# Reading an antibody interface on Immunity protein 35

The target, Immunity protein 35 from Amycolatopsis (possibly one domain of it): MLERENDVTRELCLRTLAQYVREDGPRLFAIYGVYHSLPLETVCGWGLEWDADHGGAVFYDPDTRLTWRADSAQKVLQRYRMVADARIVLGARGRLEP

The starting binder, an antibody Fv with a heavy and a light variable domain: VH: QVQLQESGAEVMKPGASVKISCKATGYDFKKFSIEWMKQRPGGGLEYIGEINTDSGSTYYNEKFKGKATFTADTSSNTAYMQLSSLTSEDSAVYYCARSYDFVDYWGQGTTLTVSS VL: DIELTQSPATLSVTPGDSVSLSCRASQSIGYFLHWYQQKSHEPPRLLIKYASILESGIPSRFSGSGSGTDFTLSINSVETEDFGMYFCGQGADDSSTFGGGTKLEIK

Predicted complex (target, then binder):
């Protein structure tokens, strides 16, 4: 009796979570730029940005393999603009699978 | 004009807990994170972790998980670090520091001495 | 995690000498290295941000260079007020790390 009720409750939680992760995922963004220094060097990296509430952003530069946590994609852009002529591309908010 | 004022020196017994405060003035407290560092006598600076003062989100260096706990009070512009289960290895100077992408201003330091 | 290794551990110099301090990262950190000065009984002070950008109010005899894994802090014509500890630090990866420091002392 209790095990069956707990199994039903777990399954309902999983169904709710499955819908949440399909619909409320982060958006993809990219940052690219040309460093101010000479000789000219470039940067390209990609990140994920969650909703403004408690979400934040992560960024990955595959050339250096550094990962950055930030409050937003815009803050990552501001960081790179200290050392580069940097631009950002924003993707749509991700929805998973059919 | 940016200033971080830490609470005064502490002398504690092993097994106790301590809470160090860091009061910020001269800037918008919610626009910068507060980082915490440990410096033993004659030693370098060791990153403990940080708190986003706007969201309350925290990050801890793996070495200090379970040892340190951060909070912040935006109404008083004060960040706090609690150290638990103190041992003599916790004796050090502790700094709070303001951070956006990197640390730019430091508190004066809080000396903690843990002795029997 | 990223380790920062500073060398030498100690530099003994006479005021007026020019010196270079080295910081090496265990993996590339791009330009995201910062330099700090710490005098006896004081907290650290930011000198240089983003490898080469001088912080406001810092004398122009200080300069920084490097990217990737190798970084240098240079002091042109050391003054008596410059003696103390120098740390490199980085916050580019999920956590801040600091080098072990270089002590600049009077010969």
């Amino acid at each position: 009796m209790l095990e069956r009720e707990n199994d039903v409750t777990r399954e309902l939680c999983l169904r709710t979570l499955a819908q949440y992760v399909r619909e409320d995922g982060p958006r993809l963004f990219a940052i690219y730029g040309v460093y101010h220094s000479l000789p000219l060097e470039t940067v390209c990296g990609w990140g994920l940005e969650w909703d403004a509430d408690h979400g934040g952003a992560v960024f990955y530069d595959p050339d250096t393999r550094l990962t950055w946590r930030a409050d937003s994609a815009q803050k990552v852009l501001q960081r790179y603009r200290m050392v580069a002529d940097a631009r950002i591309v924003l993707g749509a908010r991700g929805r998973l699978e059919p | 004009q940016v200033q971080l004022q830490e609470s005064g020196a502490e002398v504690m017994k092993p097994g106790a807990s301590v809470k160090i405060s860091c009061k910020a003035t001269g800037y918008d407290f919610k626009k910068f994170s507060i980082e915490w560092m440990k410096q033993r006598p004659g030693g370098g600076l060791e990153y403990i972790g940080e708190i986003n003062t706007d969201s309350g989100s925290t990050y801890y260096n793996e070495k200090f998980k379970g040892k340190a706990t951060f909070t912040a009070d935006t109404s008083s512009n004060t960040a706090y670090m609690q150290l638990s289960s103190l041992t003599s290895e916790d004796s050090a100077v502790y700094y709070c520091a303001r951070s956006y992408d990197f640390v730019d201003y430091w508190g004066q330091g809080t000396t903690l001495t843990v002795s029997s | 995690d990223i380790e920062l290794t500073q060398s030498p551990a100690t530099l003994s110099v006479t005021p007026g000498d020019s010196v270079s301090l080295s910081c090496r990262a265990s993996q590339s950190i791009g330009y995201f290295l910062h330099w700090y000065q710490q005098k006896s009984h004081e907290p650290p002070r930011l000198l240089i941000k983003y490898a080469s950008i001088l912080e406001s109010g810092i004398p122009s005899r200080f300069s920084g260079s490097g990217s990737g894994t190798d970084f240098t802090l240079s002091i042109n014509s050391v003054e008596t007020e410059d003696f103390g500890m120098y740390f490199c630090g980085q916050g580019a990866d999920d956590s801040s790390t600091f080098g072990g420091g270089t002590k600049l002392e009077i010969k």

Binder residues are numbered sequentially along each chain, not by an antibody scheme. The structures are computed models, and every verdict on binding comes from a predicted interface score; nothing here is measured.

Where does the antibody sit? The modelled site on the target combines a helical stretch (Lys75, Gln78, Arg79, Tyr80, Met82, Val83) with strands carrying Tyr35, Glu41, Val43, Asp61, Leu66, Trp68 and Arg69, and loops carrying Ser37, Asp63, Thr64 and Asp71. It is a mixed surface: greasy patches, with positive and negative charges around them.

In the starting model, heavy Tyr100 and Asp101 in CDR-H3 meet the target's Lys75, Gln78, Trp68 and Arg79. Light Tyr31, Phe32 and Tyr50 cover much of the helix, while light Asp94 forms a salt bridge with the target's Arg69. Each variant below is compared with the running best, which at first is this starting design.

## Light Q27L

Q: If light Q27L were made, would predicted binding to the target suffer?

A: No, it is expected to hold steady, and the running best stays as it is. Light Gln27, in CDR-L1, only grazes the target's Thr64, and Leu27 does the same. Swapping a polar side chain for a greasy one probably matters little where there is so little contact. Elsewhere, heavy Tyr100 gains a hydrogen bond to the target's Lys75, with no clear benefit.

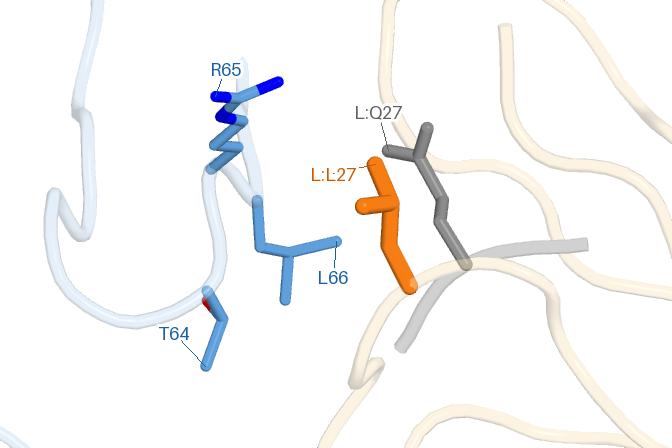
Close-up of light Q27L, with the old side chain in gray, the new one in orange and the target's Thr64, Arg65 and Leu66 in blue. Throughout, dashed lines are the polar contacts of just the one model drawn; the description keeps to bonds found in a majority of the models.

## Heavy Y100Q with light K49Q

Q: Does the variant with heavy Y100Q and light K49Q bind the target more tightly than the running best does?

A: No, just about as tightly, by prediction; the running best is kept. Heavy Tyr100 packs on the target's Lys75 and hydrogen-bonds to Gln78. Gln100 keeps only a slight touch on Lys75. Light residue 49, in the framework, stays at the fringe of the target's Met82 either way. The lost CDR-H3 contacts would suggest a penalty, so the contacts don't explain the level result, and the paired substitutions can't be separated.

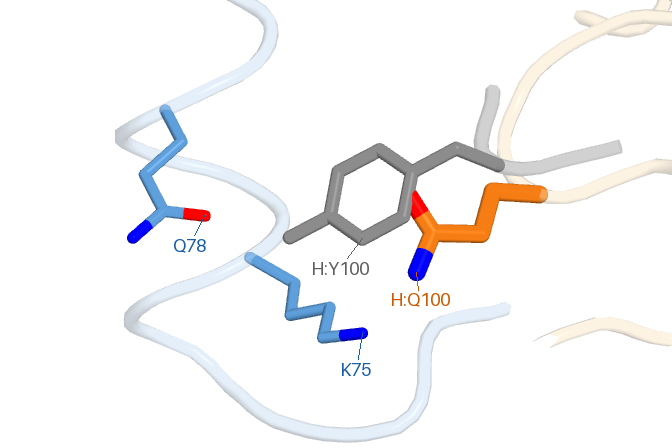
Close-up of heavy Y100Q, with the target's Lys75 and Gln78.

## Light Q27M with light F32D

Q: Determine whether the variant with light Q27M and light F32D retains, exceeds or falls short of the predicted binding of the running best.

A: It falls far short, and the running best stands. Light Phe32, in CDR-L1, packs on the target's Arg79 and Tyr80; Gln27 is peripheral. With both substitutions, the model no longer settles on a trustworthy arrangement, so there are no new contacts to read. Putting a small, charged Asp where an aromatic ring packs is a plausible cause, but the pair is tested only together.

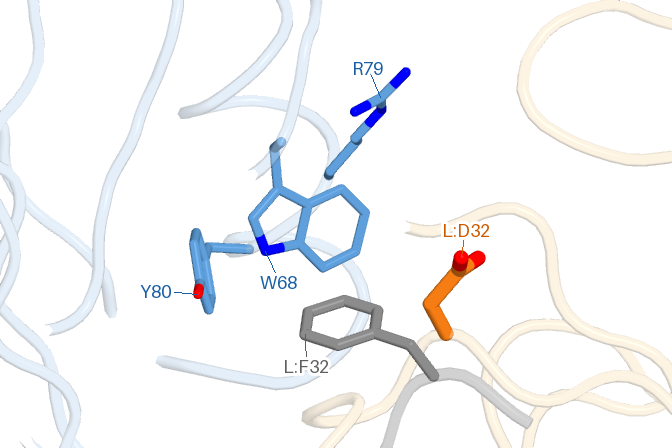
Close-up of light F32D, with the target's Trp68, Arg79 and Tyr80.

## Light S28H with light F32M

Q: Claim: the variant with light S28H and light F32M is a better binder than the running best. Agree or disagree?

A: Disagree; it is predicted to bind much worse, and it is set aside. Light Ser28 packs on the target's Thr64, and Phe32 on Arg79 and Tyr80. Again the model gives no dependable placement. Met32 is greasy but not aromatic, so greasiness alone may not satisfy this position. His28 is also new, however, and could share the blame.

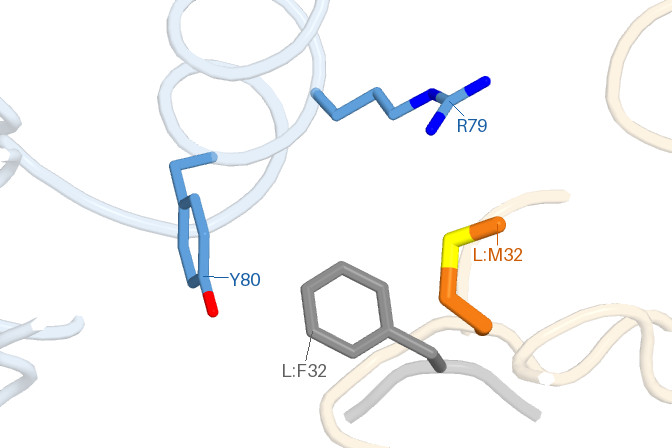
Close-up of light F32M, with the target's Arg79 and Tyr80.

## Heavy D101L

Q: If heavy D101L were made, would predicted binding to the target suffer?

A: No, binding is expected to improve, and this variant becomes the running best. Heavy Asp101, in CDR-H3, packs on the target's Trp68 and Arg79. Leu101 instead packs on Lys75, Gln78, Arg79 and Met82. A likely reason is that a greasy side chain suits Met82 and the carbon-rich parts of its neighbors better than a charged one. The light chain also gains contacts: Lys49 packs on Met82, Tyr50 packs on Arg79, and the backbone of Gly91 hydrogen-bonds to Arg79.

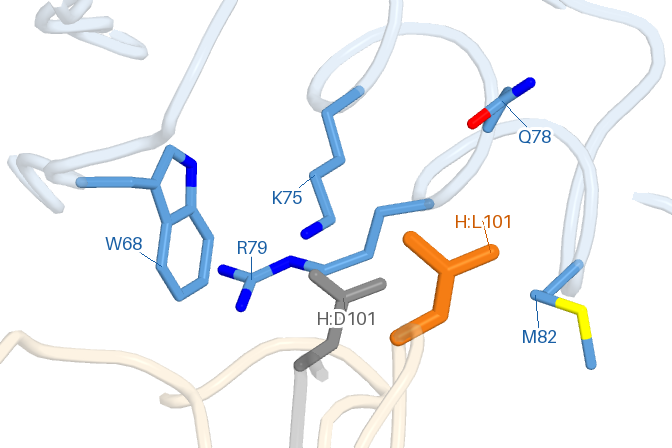
Close-up of heavy D101L, with the target's Trp68, Lys75, Gln78, Arg79 and Met82.

## Light Q27N with light F32Y

Q: Does the variant with light Q27N and light F32Y bind the target more tightly than the running best does?

A: No, far less tightly, according to the prediction, so heavy D101L remains the running best. Light Phe32 now packs on the target's Trp68, Arg79 and Tyr80, while Gln27 just grazes Leu66. The variant yields no reliable pose. Tyr keeps the aromatic ring and adds a polar hydroxyl, which may be unwelcome in this packed spot. Asn27 changes too, so that remains a suspicion.

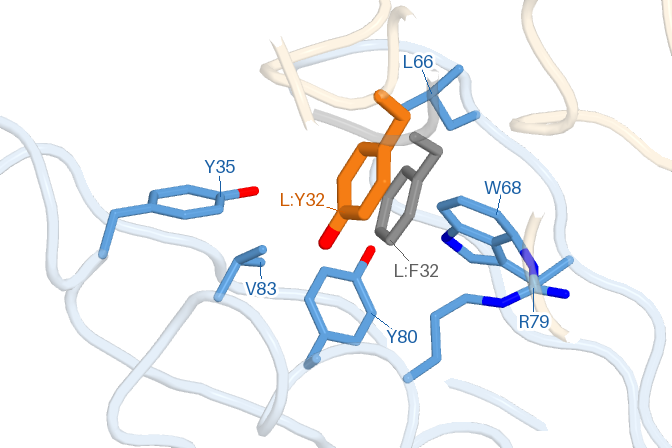
Close-up of light F32Y, with the target's Tyr35, Leu66, Trp68, Arg79, Tyr80 and Val83.

## Heavy Y59D

Q: Determine whether the heavy Y59D variant retains, exceeds or falls short of the predicted binding of the running best.

A: It falls far short, and it is not carried forward. Heavy Tyr59, in CDR-H2, packs on the target's Arg69. An Asp opposite an Arg looks attractive on charge alone, yet the model finds no convincing pose. With no contacts to inspect, the reason stays open.

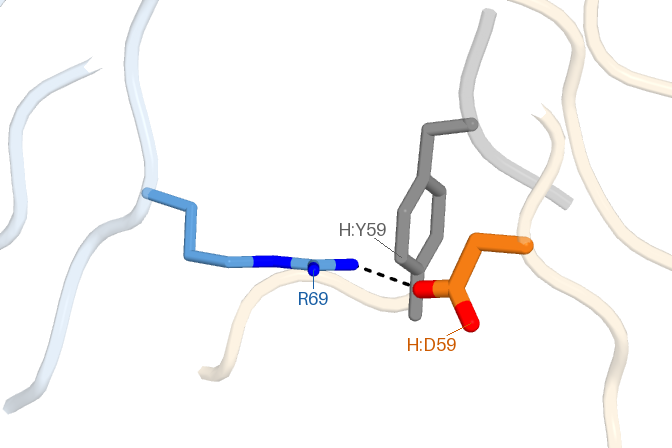
Close-up of heavy Y59D, with the target's Arg69.

## Heavy L101Y with light I29V

Q: Claim: the variant with heavy L101Y and light I29V is a better binder than the running best. Agree or disagree?

A: Disagree; it is predicted to bind worse, and Leu101 stays. Tyr101 shifts to the target's Trp68, Ala70 and Arg79, giving up Lys75, Gln78 and Met82. Light Ile29 has only a faint touch on Leu66, which Val29 loses. Heavy Asn52, Tyr59 and Tyr100 also lose their contacts with Asp71, Arg69 and Gln78, respectively. The larger, more polar Tyr may fit less well than Leu, although I29V is not ruled out as a contributor.

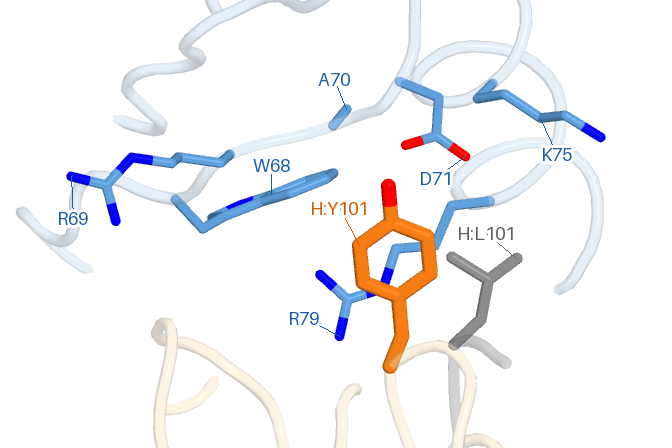
Close-up of heavy L101Y, with the old binder laid onto the new pose and the target's Trp68, Arg69, Ala70, Asp71, Lys75 and Arg79.

## Light G30K

Q: If light G30K were made, would predicted binding to the target suffer?

A: No, binding is expected to improve, and this variant is the new running best. Light Gly30, in CDR-L1, has no lasting contact with the target. Lys30 forms salt bridges with the target's Asp61 and Asp63, hydrogen-bonds to Tyr35, and packs on Asp63 and Thr64. The probable reason is simple: a positive charge now faces an acidic patch that had no partner at this position.

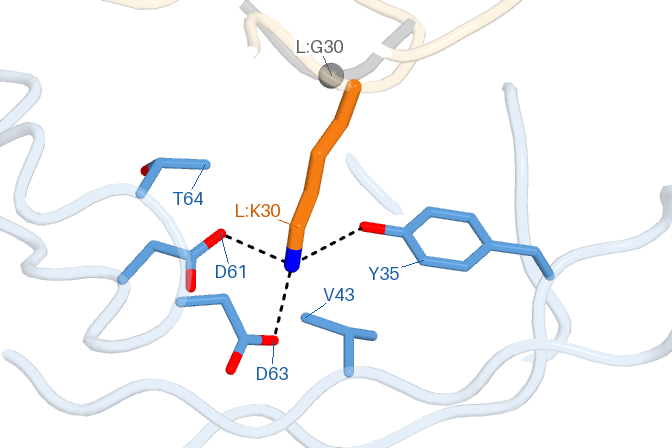
Close-up of light G30K, with the target's Tyr35, Val43, Asp61, Asp63 and Thr64.

## Light G91I

Q: Does the light G91I variant bind the target more tightly than the running best does?

A: No, less tightly, the prediction says, so Gly91 is retained. In CDR-L3, the backbone of light Gly91 hydrogen-bonds to the target's Arg79; Ile91 has no steady contact. Nearby, light Lys30 trades its salt bridge with Asp61 for one with Glu41, and light Lys49 no longer packs on Met82. The bulk of Ile may be what disturbs this tight spot.

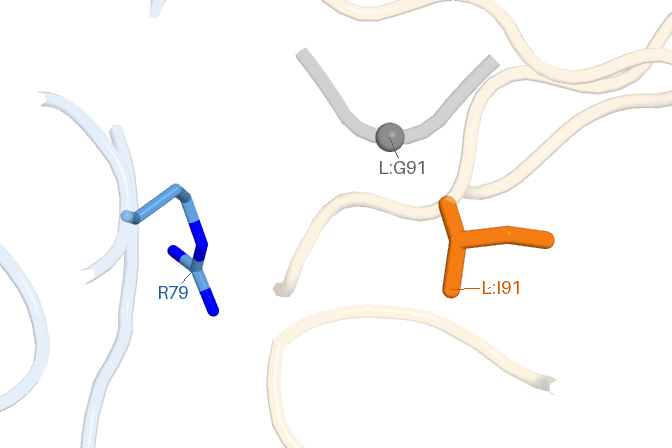
Close-up of light G91I, with the target's Arg79.

## Heavy Y59D, on the current running best

Q: Determine whether the heavy Y59D variant, now built with Leu101 and Lys30 in place, retains, exceeds or falls short of the predicted binding of the running best.

A: It roughly retains it, so the running best does not change. This time there is a pose to read: Asp59 forms a salt bridge with the target's Arg69, where Tyr59 packed. Meanwhile heavy Glu50 loses its own salt bridge with Arg69. One acidic partner seems to replace another, which may be why little is gained. Why the same substitution fared so badly before Lys30 was present, the contacts don't say.

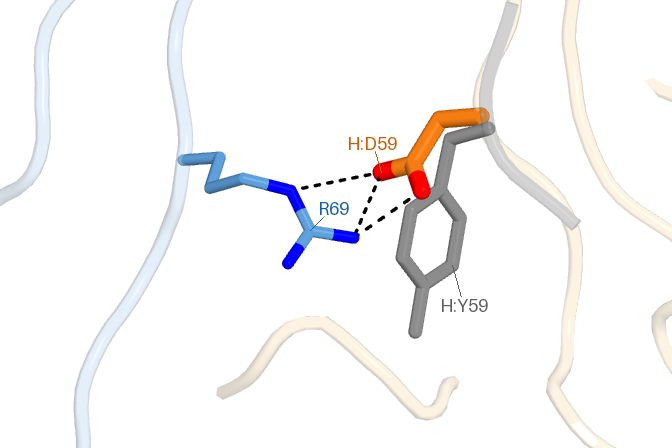
Close-up of heavy Y59D, with the target's Arg69.

## Heavy Y100F

Q: Claim: the heavy Y100F variant is a better binder than the running best. Agree or disagree?

A: Disagree; the two are predicted to be about equal, and Tyr100 stays. Phe100 still packs on the target's Lys75 but loses the hydrogen bond to Gln78. Heavy Leu101 gains packing on Met82, which may offset the loss. The hydroxyl of Tyr100 appears dispensable here.

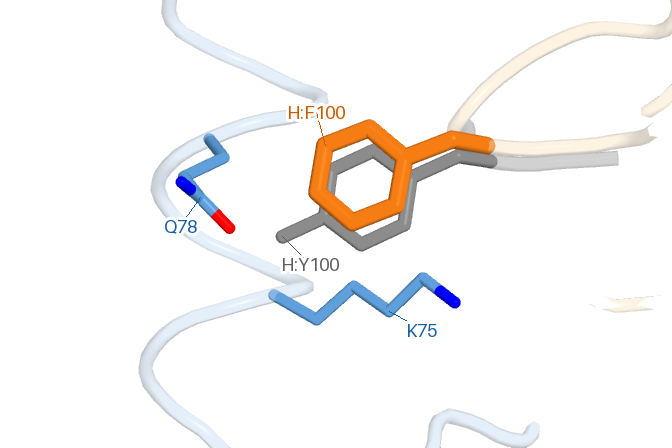
Close-up of heavy Y100F, with the target's Lys75 and Gln78.

## Heavy Y59D with light D94N

Q: If heavy Y59D and light D94N were made together, would predicted binding to the target suffer?

A: No, binding is expected to improve, and the pair enters the running best. Heavy Asp59 again forms a salt bridge with the target's Arg69, and Glu50 again loses its own. Light Asp94, in CDR-L3, gives up its salt bridge with Arg69, but Asn94 keeps the hydrogen bond to that residue's backbone and packs on both Trp68 and Arg69. Perhaps, with Asp59 supplying the negative charge, a neutral side chain suffices at 94. Y59D alone was about level on this background; D94N alone is untested.

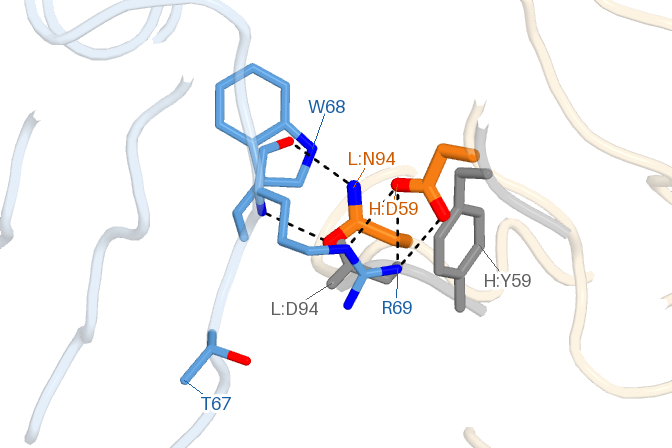
Close-up of light D94N and heavy Y59D, with the target's Thr67, Trp68 and Arg69.

## Light S28G

Q: Does the light S28G variant bind the target more tightly than the running best does?

A: No, about as tightly, by prediction, and Ser28 is kept. Both Ser28 and Gly28 only skim the target's Thr64 and Leu66, so removing a small side chain probably costs little. Light Lys30 gains packing on Tyr35, without a clear effect on the outcome.

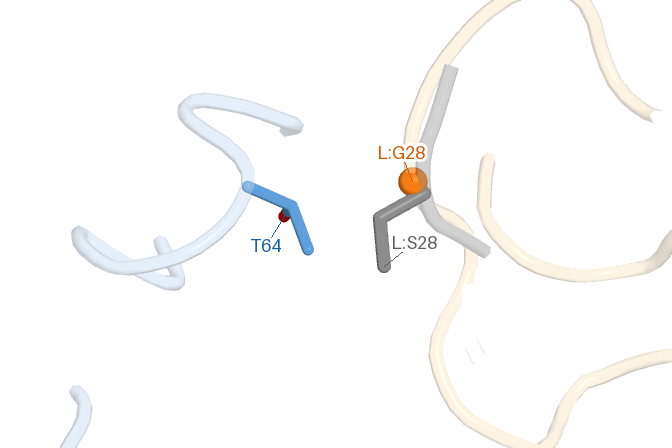
Close-up of light S28G, with the target's Thr64.

## Heavy N52K with light K30H

Q: Determine whether the variant with heavy N52K and light K30H retains, exceeds or falls short of the predicted binding of the running best.

A: It falls short, and neither substitution is adopted. In CDR-H2, heavy Asn52 hydrogen-bonds to the target's Asp71; Lys52 turns that into a salt bridge with added packing. On the light chain, His30 packs on Tyr35 and Thr64 and hydrogen-bonds to Asp61, but the salt bridges with Asp61 and Asp63 are gone. Losing Lys30's firm positive charge is the likelier cost, though the pair does not isolate it.

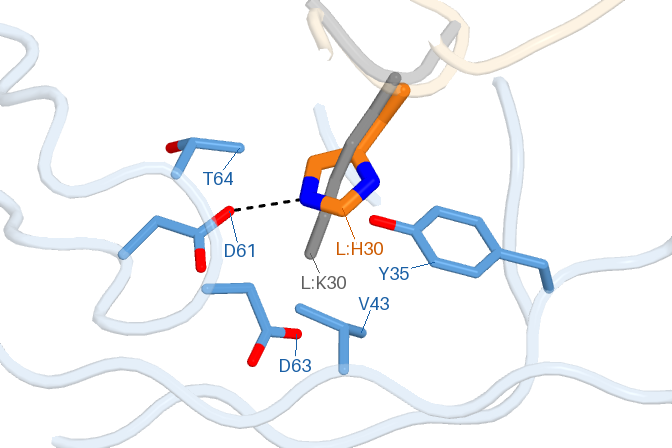
Close-up of light K30H, with the target's Tyr35, Val43, Asp61, Asp63 and Thr64.

## Light Y31D with light Y50F

Q: Claim: the variant with light Y31D and light Y50F is a better binder than the running best. Agree or disagree?

A: Disagree; it is predicted to bind worse, and both tyrosines stay. Light Tyr31 packs on the target's Tyr35, Ser37 and Val83 and hydrogen-bonds to Ser37 and Glu41. Asp31 keeps only the Ser37 bond and the Val83 packing. Phe50, in CDR-L2, still packs on Met82 and Val83 but not on Arg79. A smaller, negative side chain near Glu41 is a plausible liability; the share due to Y50F is unknown.

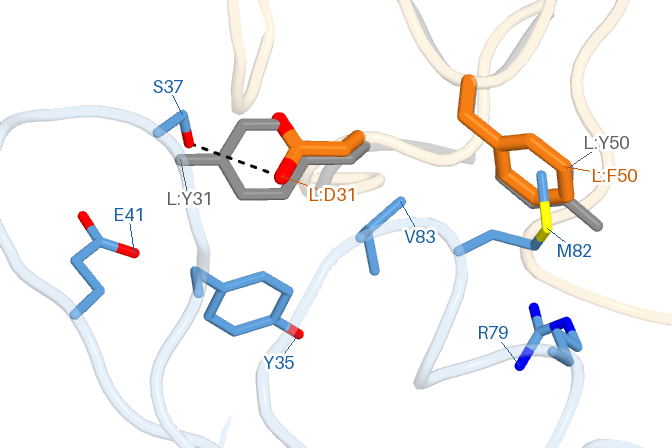
Close-up of light Y31D and light Y50F, with the target's Tyr35, Ser37, Glu41, Arg79, Met82 and Val83.

## The overall best, and what this target wants

The overall best design carries heavy Y59D and D101L with light G30K and D94N, and is predicted to bind far better than the start: VH: QVQLQESGAEVMKPGASVKISCKATGYDFKKFSIEWMKQRPGGGLEYIGEINTDSGSTDYNEKFKGKATFTADTSSNTAYMQLSSLTSEDSAVYYCARSYLFVDYWGQGTTLTVSS VL: DIELTQSPATLSVTPGDSVSLSCRASQSIKYFLHWYQQKSHEPPRLLIKYASILESGIPSRFSGSGSGTDFTLSINSVETEDFGMYFCGQGADNSSTFGGGTKLEIK

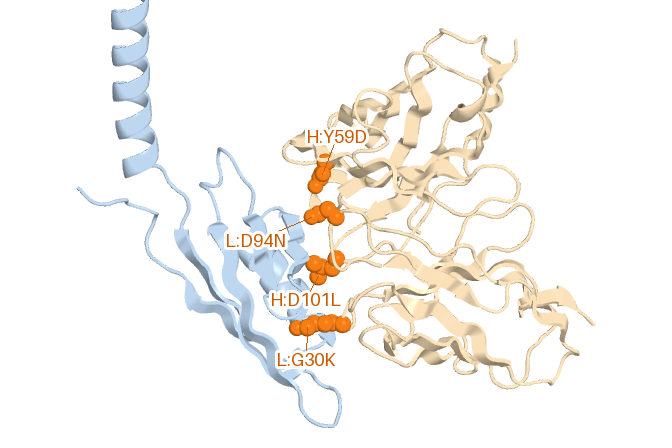
The whole final complex, with the target in pale blue, the binder in pale orange and the side chains that differ from the start as orange spheres.

At heavy 101, the predictions favor a greasy, medium-sized side chain: Leu over Asp on its own evidence, and Leu over Tyr with the doubt that I29V came along. Heavy 100 is tolerant, since Phe does about as well as Tyr, and so does Gln when paired with K49Q.

At light 30, they favor Lys, facing the target's Asp61 and Asp63. His looks weaker, though it is tested only beside N52K. At light 91, they favor Gly, whose backbone reaches Arg79, and advise against bulky Ile.

Around the target's Arg69, they favor heavy Asp59 together with light Asn94. Asp59 depends on its surroundings: predicted very poor in one background, neutral in the next, and part of a gain with Asn94.

Light Phe32 is best left alone. Asp, Met and Tyr all accompany severe predicted losses, always with a second substitution, although Q27L and S28G, single changes at the partner positions, prove harmless. Light Tyr31 and Tyr50 also merit keeping, with less certainty about which matters more. Light 27 and 28, at the rim, offer little to gain from the small changes tried alone.

In short, the predictions favor greasy and aromatic packing against the helix, a positive charge toward the acidic patch, and a negative one toward Arg69.